Designing a minibinder for a Porphyromonas histidine phosphatase family protein

The starting design is a 93-residue minibinder that lays its third helix against a histidine phosphatase family protein from Porphyromonas. All structures and effects on binding described here are computed predictions, not measurements.

Target sequence: MLRVDWTRHTSLKISGDTCYGASDIEVAETFEAEAAEVRKRLSVERYDAVFTSPLSRASKLCEACGFGADAVVEPRVAERNFGDFEHLRWEEIDELARKSPALLDEAGHLLPPNGESVDELLARVADFITELRCSGYRRVLVFCHGGVINSARSLQGLLSREQLFIDVPLYGSTTSLEYAALDERAVKN

Starting design: MEDDDDVFELKGKLDDEEKERLKNILSSNGKETTLAIRNKSLENGDVGEKMFAVKQFIIRFIEKYLGKNAEVFIKEKVDDDGKRYLRLRILKK

Folding the sequences together gives this model.
């Protein structure tokens, strides 16, 4: 049985009305206080492996929690790339989607030009999880993002596709999910 | 300001129970339905993305349930306690 602790980065400087994903956004001035609380919570845990998103908002938390030397940078847990929508206000994106329904899939999720669909995000998170299930690890820590965590929840049937971006985990929170091992061959080698 | 609105609070999970409650409201009000949709997650953090997602779900749910025979008007509102909600006006043809 594999347990993955998915930890979301801390608060950001950018307004919650602004779209971001692949853009490298600065953490808020409260970073040190927020990181201290996360570190305290995680310090009582032991992990076989630690992974971090390459985006600095996640990797800074990883380092602040004391995992910087041991963590593996994992691009498959980077936030969704919103392409041409990066840095637009969500109000502007709403206007664009009303004028051009082709910017939405059948479920109402964005299809951002030069970005990632929800299916592409789900696929790369699923691929990473499958690799972990074959690894022989029992306890894994991942520093990542709200969209990634909800993709992981959705892949286990804990969220519907419609819920992906509504019930988003709090900044600095940890979501623990369990997975059955798929194959022990990687451990034996 | 909401004294004529039918108030409907979603728990914010959009599960089968909430979908069924929404269907019942849509079927019980003649040619016009006015309702307020609240969600605890609309109060924090990534408010813009959450508002967008809730709007898209509601539009598609209404279109699926009522077909092309309905017009939907949605406004983002803030109540007296500073809590955000969506006010919907749905006109059935």
């Amino acid at each position: 049985m594999l347990r993955v602790d998915w930890t979301r980065h801390t608060s950001l400087k950018i307004s919650g009305d602004t779209c971001y994903g692949a853009s490298d956004i600065e953490v808020a001035e409260t970073f040190e206080a927020e990181a201290a609380e996360v570190r305290k919570r995680l310090s009582v845990e032991r992990y076989d492996a630690v992974f971090t998103s390459p985006l600095s908002r996640a990797s800074k938390l990883c380092e602040a929690c004391g995992f910087g030397a041991d963590a593996v940078v994992e691009p498959r847990v980077a936030e969704r790339n919103f392409g041409d929508f990066e840095h637009l206000r969500w109000e502007e994106i709403d206007e664009l989607a009303r004028k051009s329904p082709a910017l939405l899939d059948e479920a109402g999720h964005l299809l951002p030009p030069n970005g990632e669909s929800v299916d592409e995000l789900l696929a790369r998170v699923a691929d990473f999880i499958t690799e972990l299930r074959c690894s022989g690890y029992r306890r894994v820590l991942v520093f990542c993002h709200g969209g990634v965590i909800n993709s992981a929840r959705s892949l286990q049937g804990l969220l519907s596709r419609e819920q992906l971006f509504i019930d988003v985990p709090l900044y600095g929170s940890t979501t623990s999910l369990e997975y059955a091992a798929l194959d022990e061959r990687a451990v034996k080698n | 300001m909401e004294d004529d609105d039918d108030v409907f609070e979603l728990k914010g999970k959009l599960d089968d129970e909430e979908k069924e409650r929404l269907k019942n409201i849509l079927s019980s009000n003649g040619k016009e339905t006015t309702l307020a949709i609240r969600n605890k997650s609309l109060e924090n953090g990534d408010v813009g993305e959450k508002m967008f997602a809730v709007k898209q779900f509601i539009i598609r749910f209404i279109e699926k349930y009522l077909g092309k025979n309905a017009e939907v008007f949605i406004k983002e509102k803030v109540d007296d306690d500073g809590k955000r909600y969506l006010r919907l006006r749905i006109l059935k043809k």

Along that helix, binder F52 sits among target W90, I93, D94, A97, L104 and L110, and binder K55 forms a salt bridge with target D94. Binder E49, K50, A53, V54 and F57 lie along the target loop from E162 to V168, while binder Q56 and R60 reach the loop around target G108. Near the start of the helix, binder G48 makes a backbone hydrogen bond with target G16, and binder D46 pairs with target R8 and hydrogen bonds to target Y20 and Y171. Each design below adds substitutions to the running best, initially the starting design, and is compared with it. Substitution positions always refer to the binder.

The first design changes F to L at position 52 and R to E at position 84, and is predicted to destabilize the complex severely. No reliable binding pose emerges. Leucine is hydrophobic but lacks the broad ring that lay among target W90, I93 and L110. Position 84, on a strand, only grazed target D17, but a glutamate there could repel it, so either substitution may contribute.

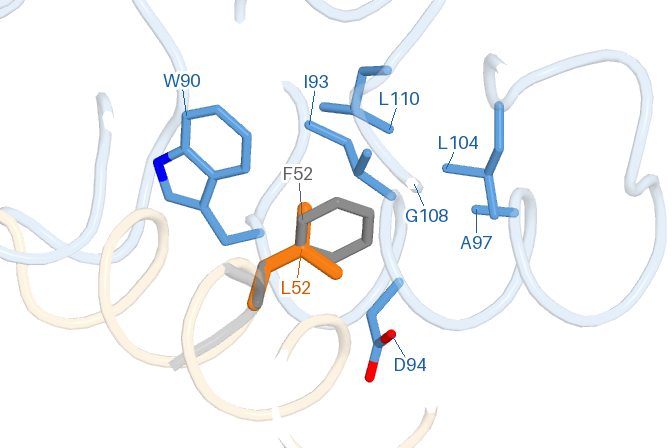
F to L at position 52 near target W90, I93 and L110, with the old side chain in gray, the new one in orange and target residues in blue. Throughout, dashed lines are the polar contacts of just the one model drawn; the text counts only contacts that most of the models share.

Changing D to Q at position 46 and G to S at position 48 is predicted to be strongly destabilizing. The neutral glutamine gives up the salt bridge to target R8 and the hydrogen bonds to target Y20 and Y171. The serine reaches target D17 and W90, but the glycine's backbone bond to target G16 is gone. A side chain at position 48 may keep the two backbones apart, though its effect cannot be separated from the lost charge.

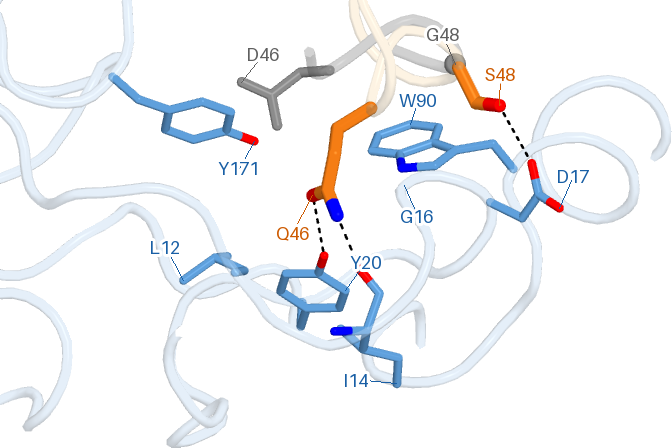
D to Q at position 46 and G to S at position 48, with target G16, D17, Y20, W90 and Y171.

With K to N at position 13 and R to L at position 60, predicted stability is essentially unchanged. Binder N13, in a loop, gains a backbone hydrogen bond to target Q163. Binder L60 still rests on target A107 but loses the arginine's contact with G108 and its bond to the D105 backbone. The gain may offset the losses, or neither may matter much. The starting design remains the running best.

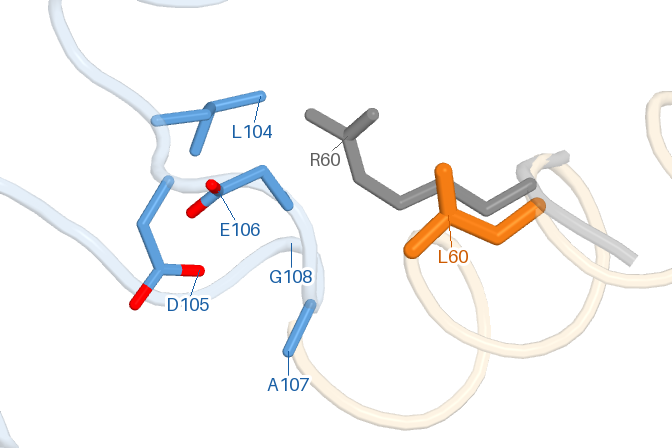
R to L at position 60 beside the target loop from L104 to G108.

D to Q at position 46 appears again, now with F to Q at position 52, and the pair is predicted to destabilize the complex greatly. The binder has no dependable placement. One substitution removes the charge facing target R8, and the other offers a polar amide to a mostly hydrophobic pocket that would probably compensate it poorly for leaving water.

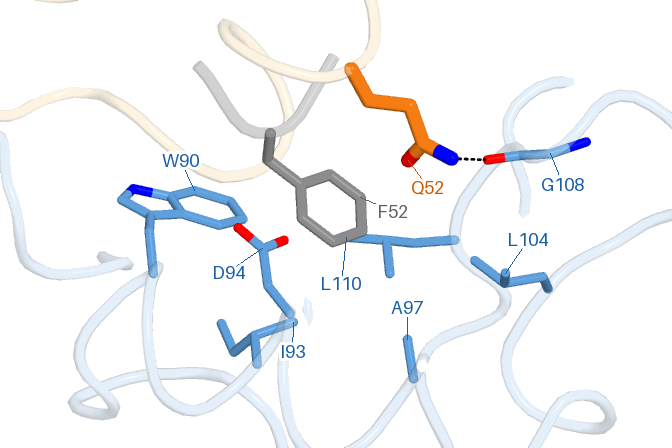
F to Q at position 52 with target W90, I93, A97 and L110.

The next design has K to H at position 13 and F to T at position 52. It too is predicted to destabilize the complex heavily, with no trustworthy pose. Binder K13 only brushed target Q163, so the likelier cause is the threonine, which is too short to span the pocket from target W90 to L104 and whose branched side chain suits a helix poorly.

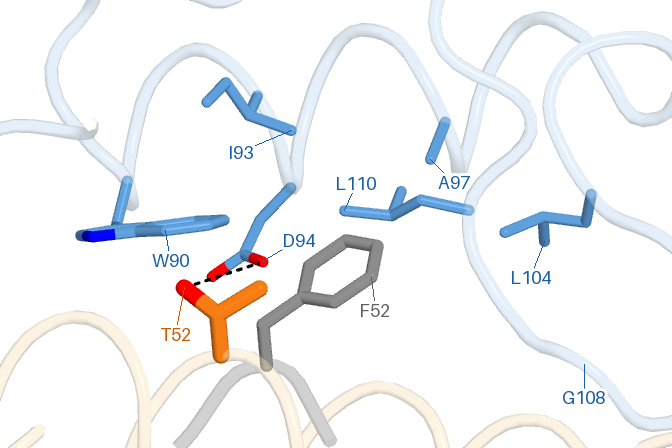
F to T at position 52 with target W90, I93, L104 and L110.

Substituting G to P at position 45 and L to F at position 86 leaves the complex about as stable in the prediction. The proline turns a glancing loop contact into packing against target Y171, while position 86, on a strand, has no steady target contact with either residue. Elsewhere, binder K55 packs against target D94, but binder E76 also approaches that aspartate, and the like charges may cancel any benefit. Neither substitution is kept.

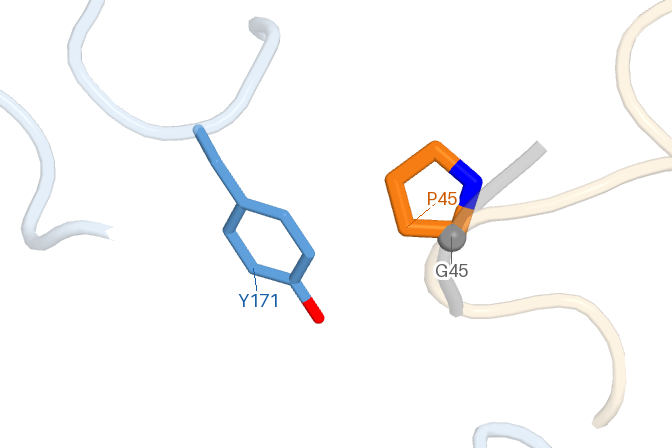
G to P at position 45 next to target Y171.

F to W at position 52 together with F to L at position 57 is predicted to destabilize the complex. The tryptophan keeps target W90, D94, L104 and L110 and adds a hydrogen bond to D94, but no longer reaches I93 or A97, suggesting that the larger ring seats differently. Binder L57 keeps target E162 and adds I166, while binder Q56 loses target G108. New hydrogen bonds from binder V47 and R60 to the target backbone do not make up the difference.

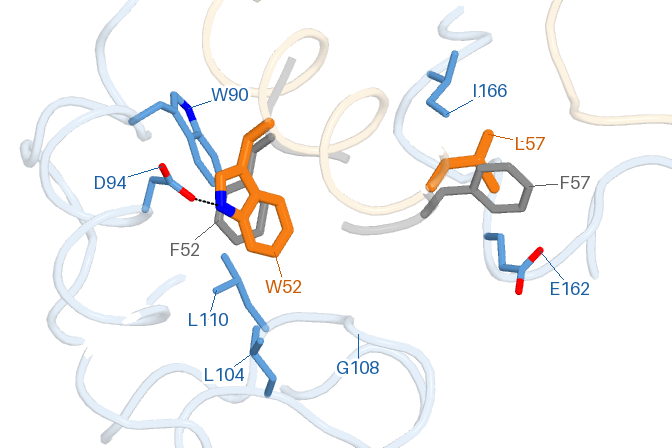
F to W at position 52 and F to L at position 57, with target W90, D94, L110, E162 and I166.

A design with G to H at position 12 and F to E at position 52 is predicted to destabilize the complex sharply, and its position on the target is uncertain. Binder G12 had only marginal contact with target I166. The glutamate is the more plausible cause, since it would bring a negative charge among hydrophobic side chains and close to target D94.

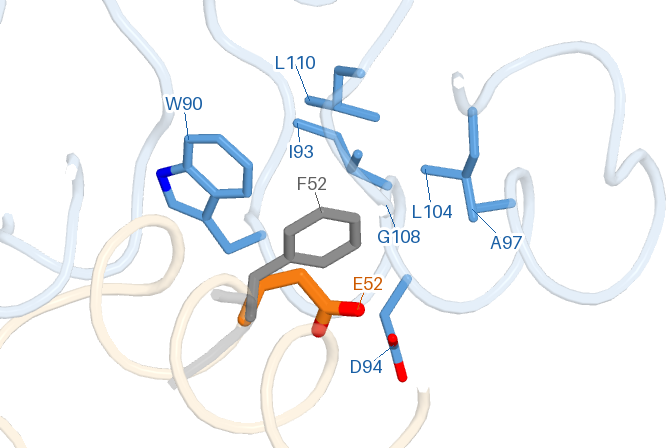
F to E at position 52, laid onto the earlier design's pose, with target W90, I93, D94 and L110.

Combining L to N at position 14 with F to Y at position 52 is predicted to be destabilizing. The tyrosine holds target W90, D94 and L110 but loses I93, A97 and L104, perhaps because its hydroxyl does not fit the hydrophobic lining. Binder N14 drops the leucine's faint contacts with target Q163 and I166, and binder K13 comes near the like-charged target R153, which may add to the cost. As with tryptophan, an aromatic ring at least preserves a pose.

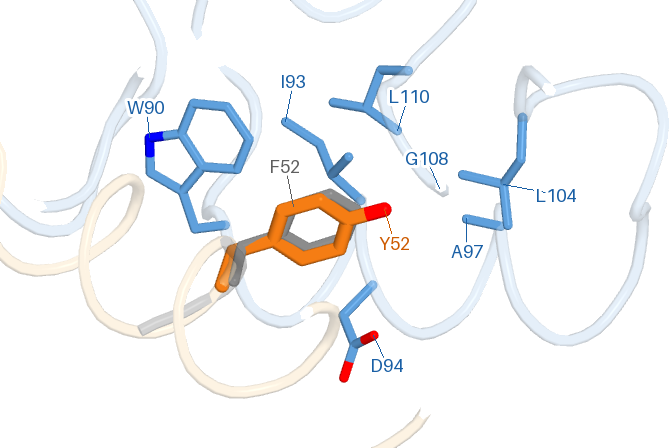
F to Y at position 52 with target W90, I93, A97, L104 and L110.

For E to S at position 49 with F to V at position 52, the prediction is a far less stable complex. No convincing pose is found. Binder E49 lay against target W90 and F165, and binder F52 also leaned on W90, so shortening both probably leaves much of that aromatic surface uncovered.

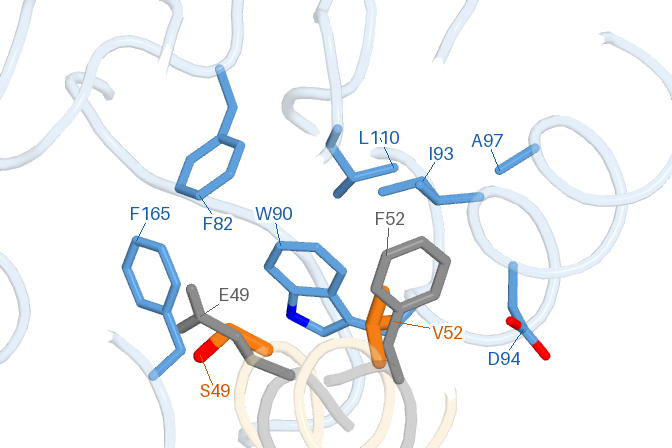
E to S at position 49 and F to V at position 52, with target W90, I93, L110 and F165.

Pairing E to M at position 49 with F to Q at position 52 is likewise predicted to destabilize the complex severely. Methionine could in principle suit target W90 and F165, but without a reliable pose its contacts cannot be judged. Glutamine at position 52 has now accompanied this result with different partners, which points toward the missing ring.

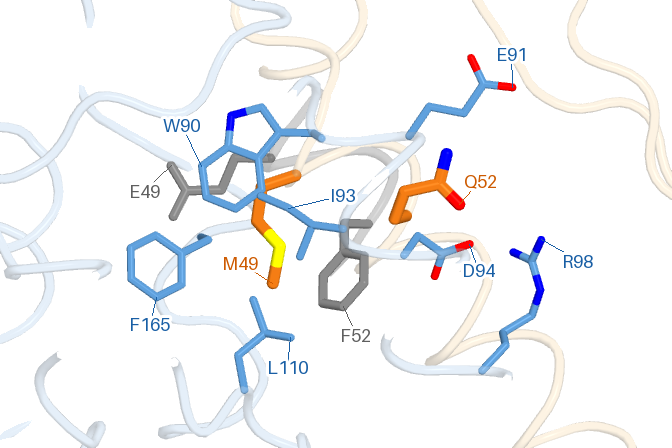
E to M at position 49 and F to Q at position 52, with target W90, I93, D94 and F165.

L to V at position 14 and V to N at position 47 make no appreciable difference to predicted stability. Binder V14 gains a backbone hydrogen bond to target Q163, and binder N47 skims target G16 as the valine did. Binder S41 loses its bond to the target I166 backbone, and binder D46 loses its links to target R8 and Y20. Those links thus seem dispensable here, a reason not to blame the earlier D46 results on charge alone. The running best is still the starting design.

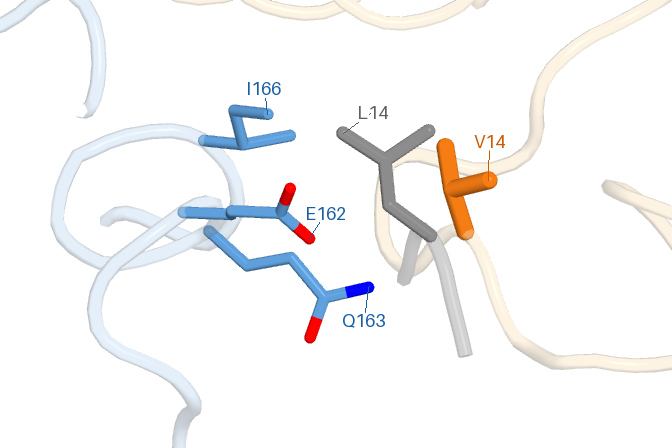
L to V at position 14 near target E162, Q163 and I166.

Introducing G to Q at position 48 and E to Y at position 49 is predicted to destabilize the complex by a wide margin, leaving no credible pose. Binder G48 lay backbone to backbone with target G16, where a glutamine may not fit, in keeping with the serine result. The tyrosine could also crowd target W90 and F165.

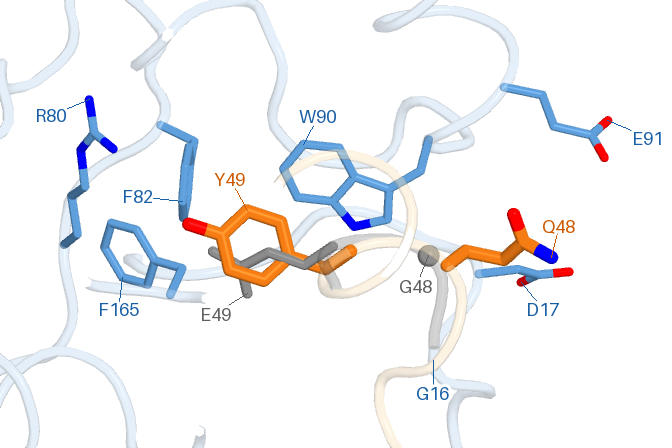
G to Q at position 48 and E to Y at position 49, with target G16, D17, W90 and F165.

Changing V to P at position 47 and K to I at position 50 is predicted to stabilize the complex, and this design becomes the running best. The proline packs against target G16, which the valine only grazed, and it sits at the start of the helix, where proline's rigid backbone is well accommodated. The isoleucine keeps target V168 and adds I166, replacing a flexible, charged side chain with a match for these hydrophobic residues. Binder L14 and N39 gain hydrogen bonds to target Q163 and the I166 backbone, respectively, and binder S41 switches from target I166 to D167, though binder E49 loses target F165. The two substitutions' shares in the gain are unknown.

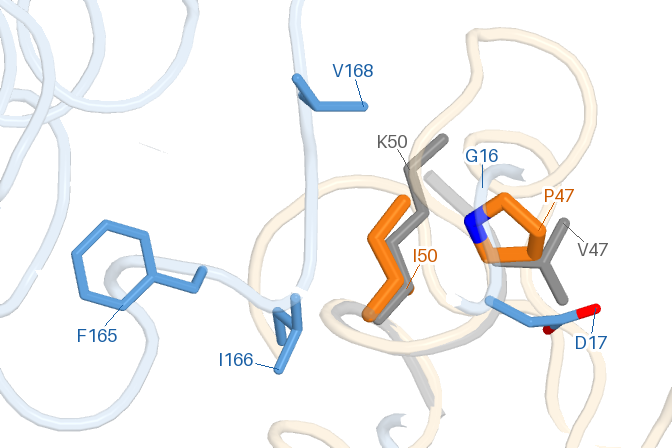
V to P at position 47 and K to I at position 50, with target G16, I166 and V168.

On this new background, E to Q at position 49 and A to S at position 53 are predicted to be about neutral, and are not carried forward. Binder Q49 packs against target W90 and regains F165, while binder S53 rests on F165 as the alanine did. Binder K13 and S41 add hydrogen bonds to the target backbone without evident benefit. Position 49 apparently does not need its charge.

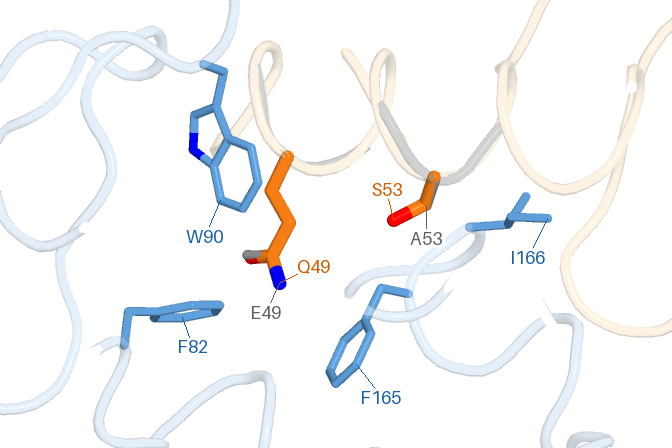
E to Q at position 49 and A to S at position 53, with target W90, F165 and I166.

G to W at position 45 with A to I at position 53 is predicted to destabilize the complex substantially. The tryptophan finds no steady contact where the glycine skimmed target V168 and Y171. The isoleucine touches target I166 as well as F165, yet binder L14, N39 and S41 lose contacts with that same target loop. Extra bulk at either position may push the binder away from it.

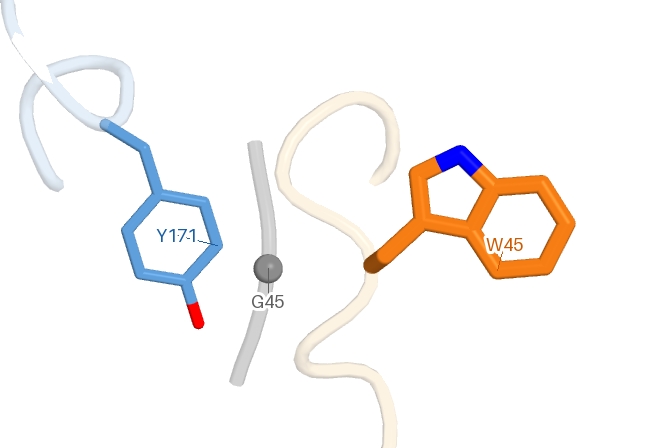
G to W at position 45 beside target Y171.

A design carrying A to S at position 53 and I to F at position 58 is predicted to stabilize the complex and becomes the running best. The small serine packs against both target F165 and I166, and binder E49 regains target F165. Position 58 has no steady target contact before or after, so any effect is presumably indirect, perhaps through the seating of the helix. The same serine was part of a neutral pair earlier, and the contacts do not fully explain this gain.

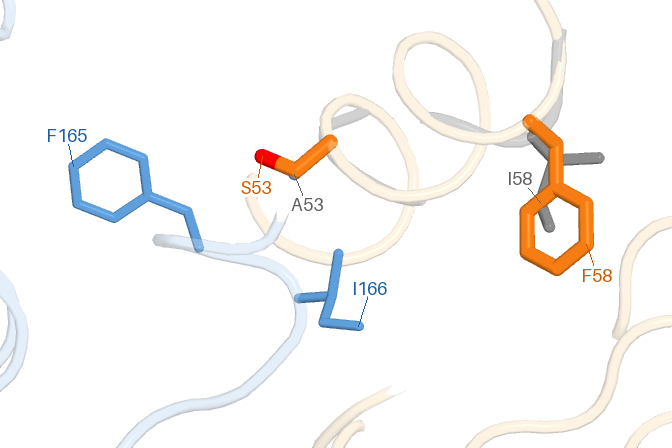
A to S at position 53 and I to F at position 58, with target F165 and I166.

This is the best design overall, carrying P47, I50, S53 and F58. Its modelled interface is confident, and the complex is predicted to be far more stable than the starting one.

Final design: MEDDDDVFELKGKLDDEEKERLKNILSSNGKETTLAIRNKSLENGDPGEIMFSVKQFFIRFIEKYLGKNAEVFIKEKVDDDGKRYLRLRILKK

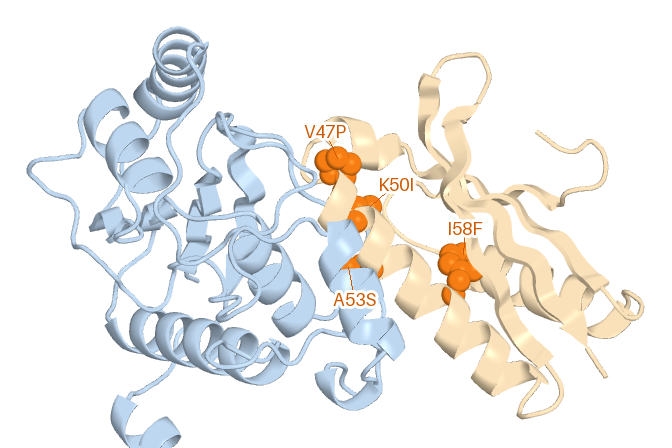
The whole final complex, with the target in pale blue, the binder in pale orange and side chains that differ from the start as orange spheres.

Against this target, the predictions favor a helix anchored by phenylalanine at binder position 52, in the pocket formed by target W90, I93, A97, L104 and L110. Every replacement came with a second substitution, but the pattern is consistent: designs with other aromatics fare worse, and those with aliphatic, polar or charged residues lose the pose. The predictions also favor glycine at position 48 against target G16, with proline just before it. Along target F165, I166 and V168, they favor a hydrophobic residue at position 50, a small one at 53, and glutamate or glutamine at 49, with phenylalanine at 58 behind the interface.

Around this core, the final model has salt bridges from binder D46, K55 and R84 to target R8, D94 and D17, respectively, and hydrogen bonds from binder L14, N39, S41 and N44 to the target loop from Q163 to V168, though the need for each is not established. The predictions argue against replacing the ring at 52, adding a side chain at 48, or combining bulky residues at 45 and 53.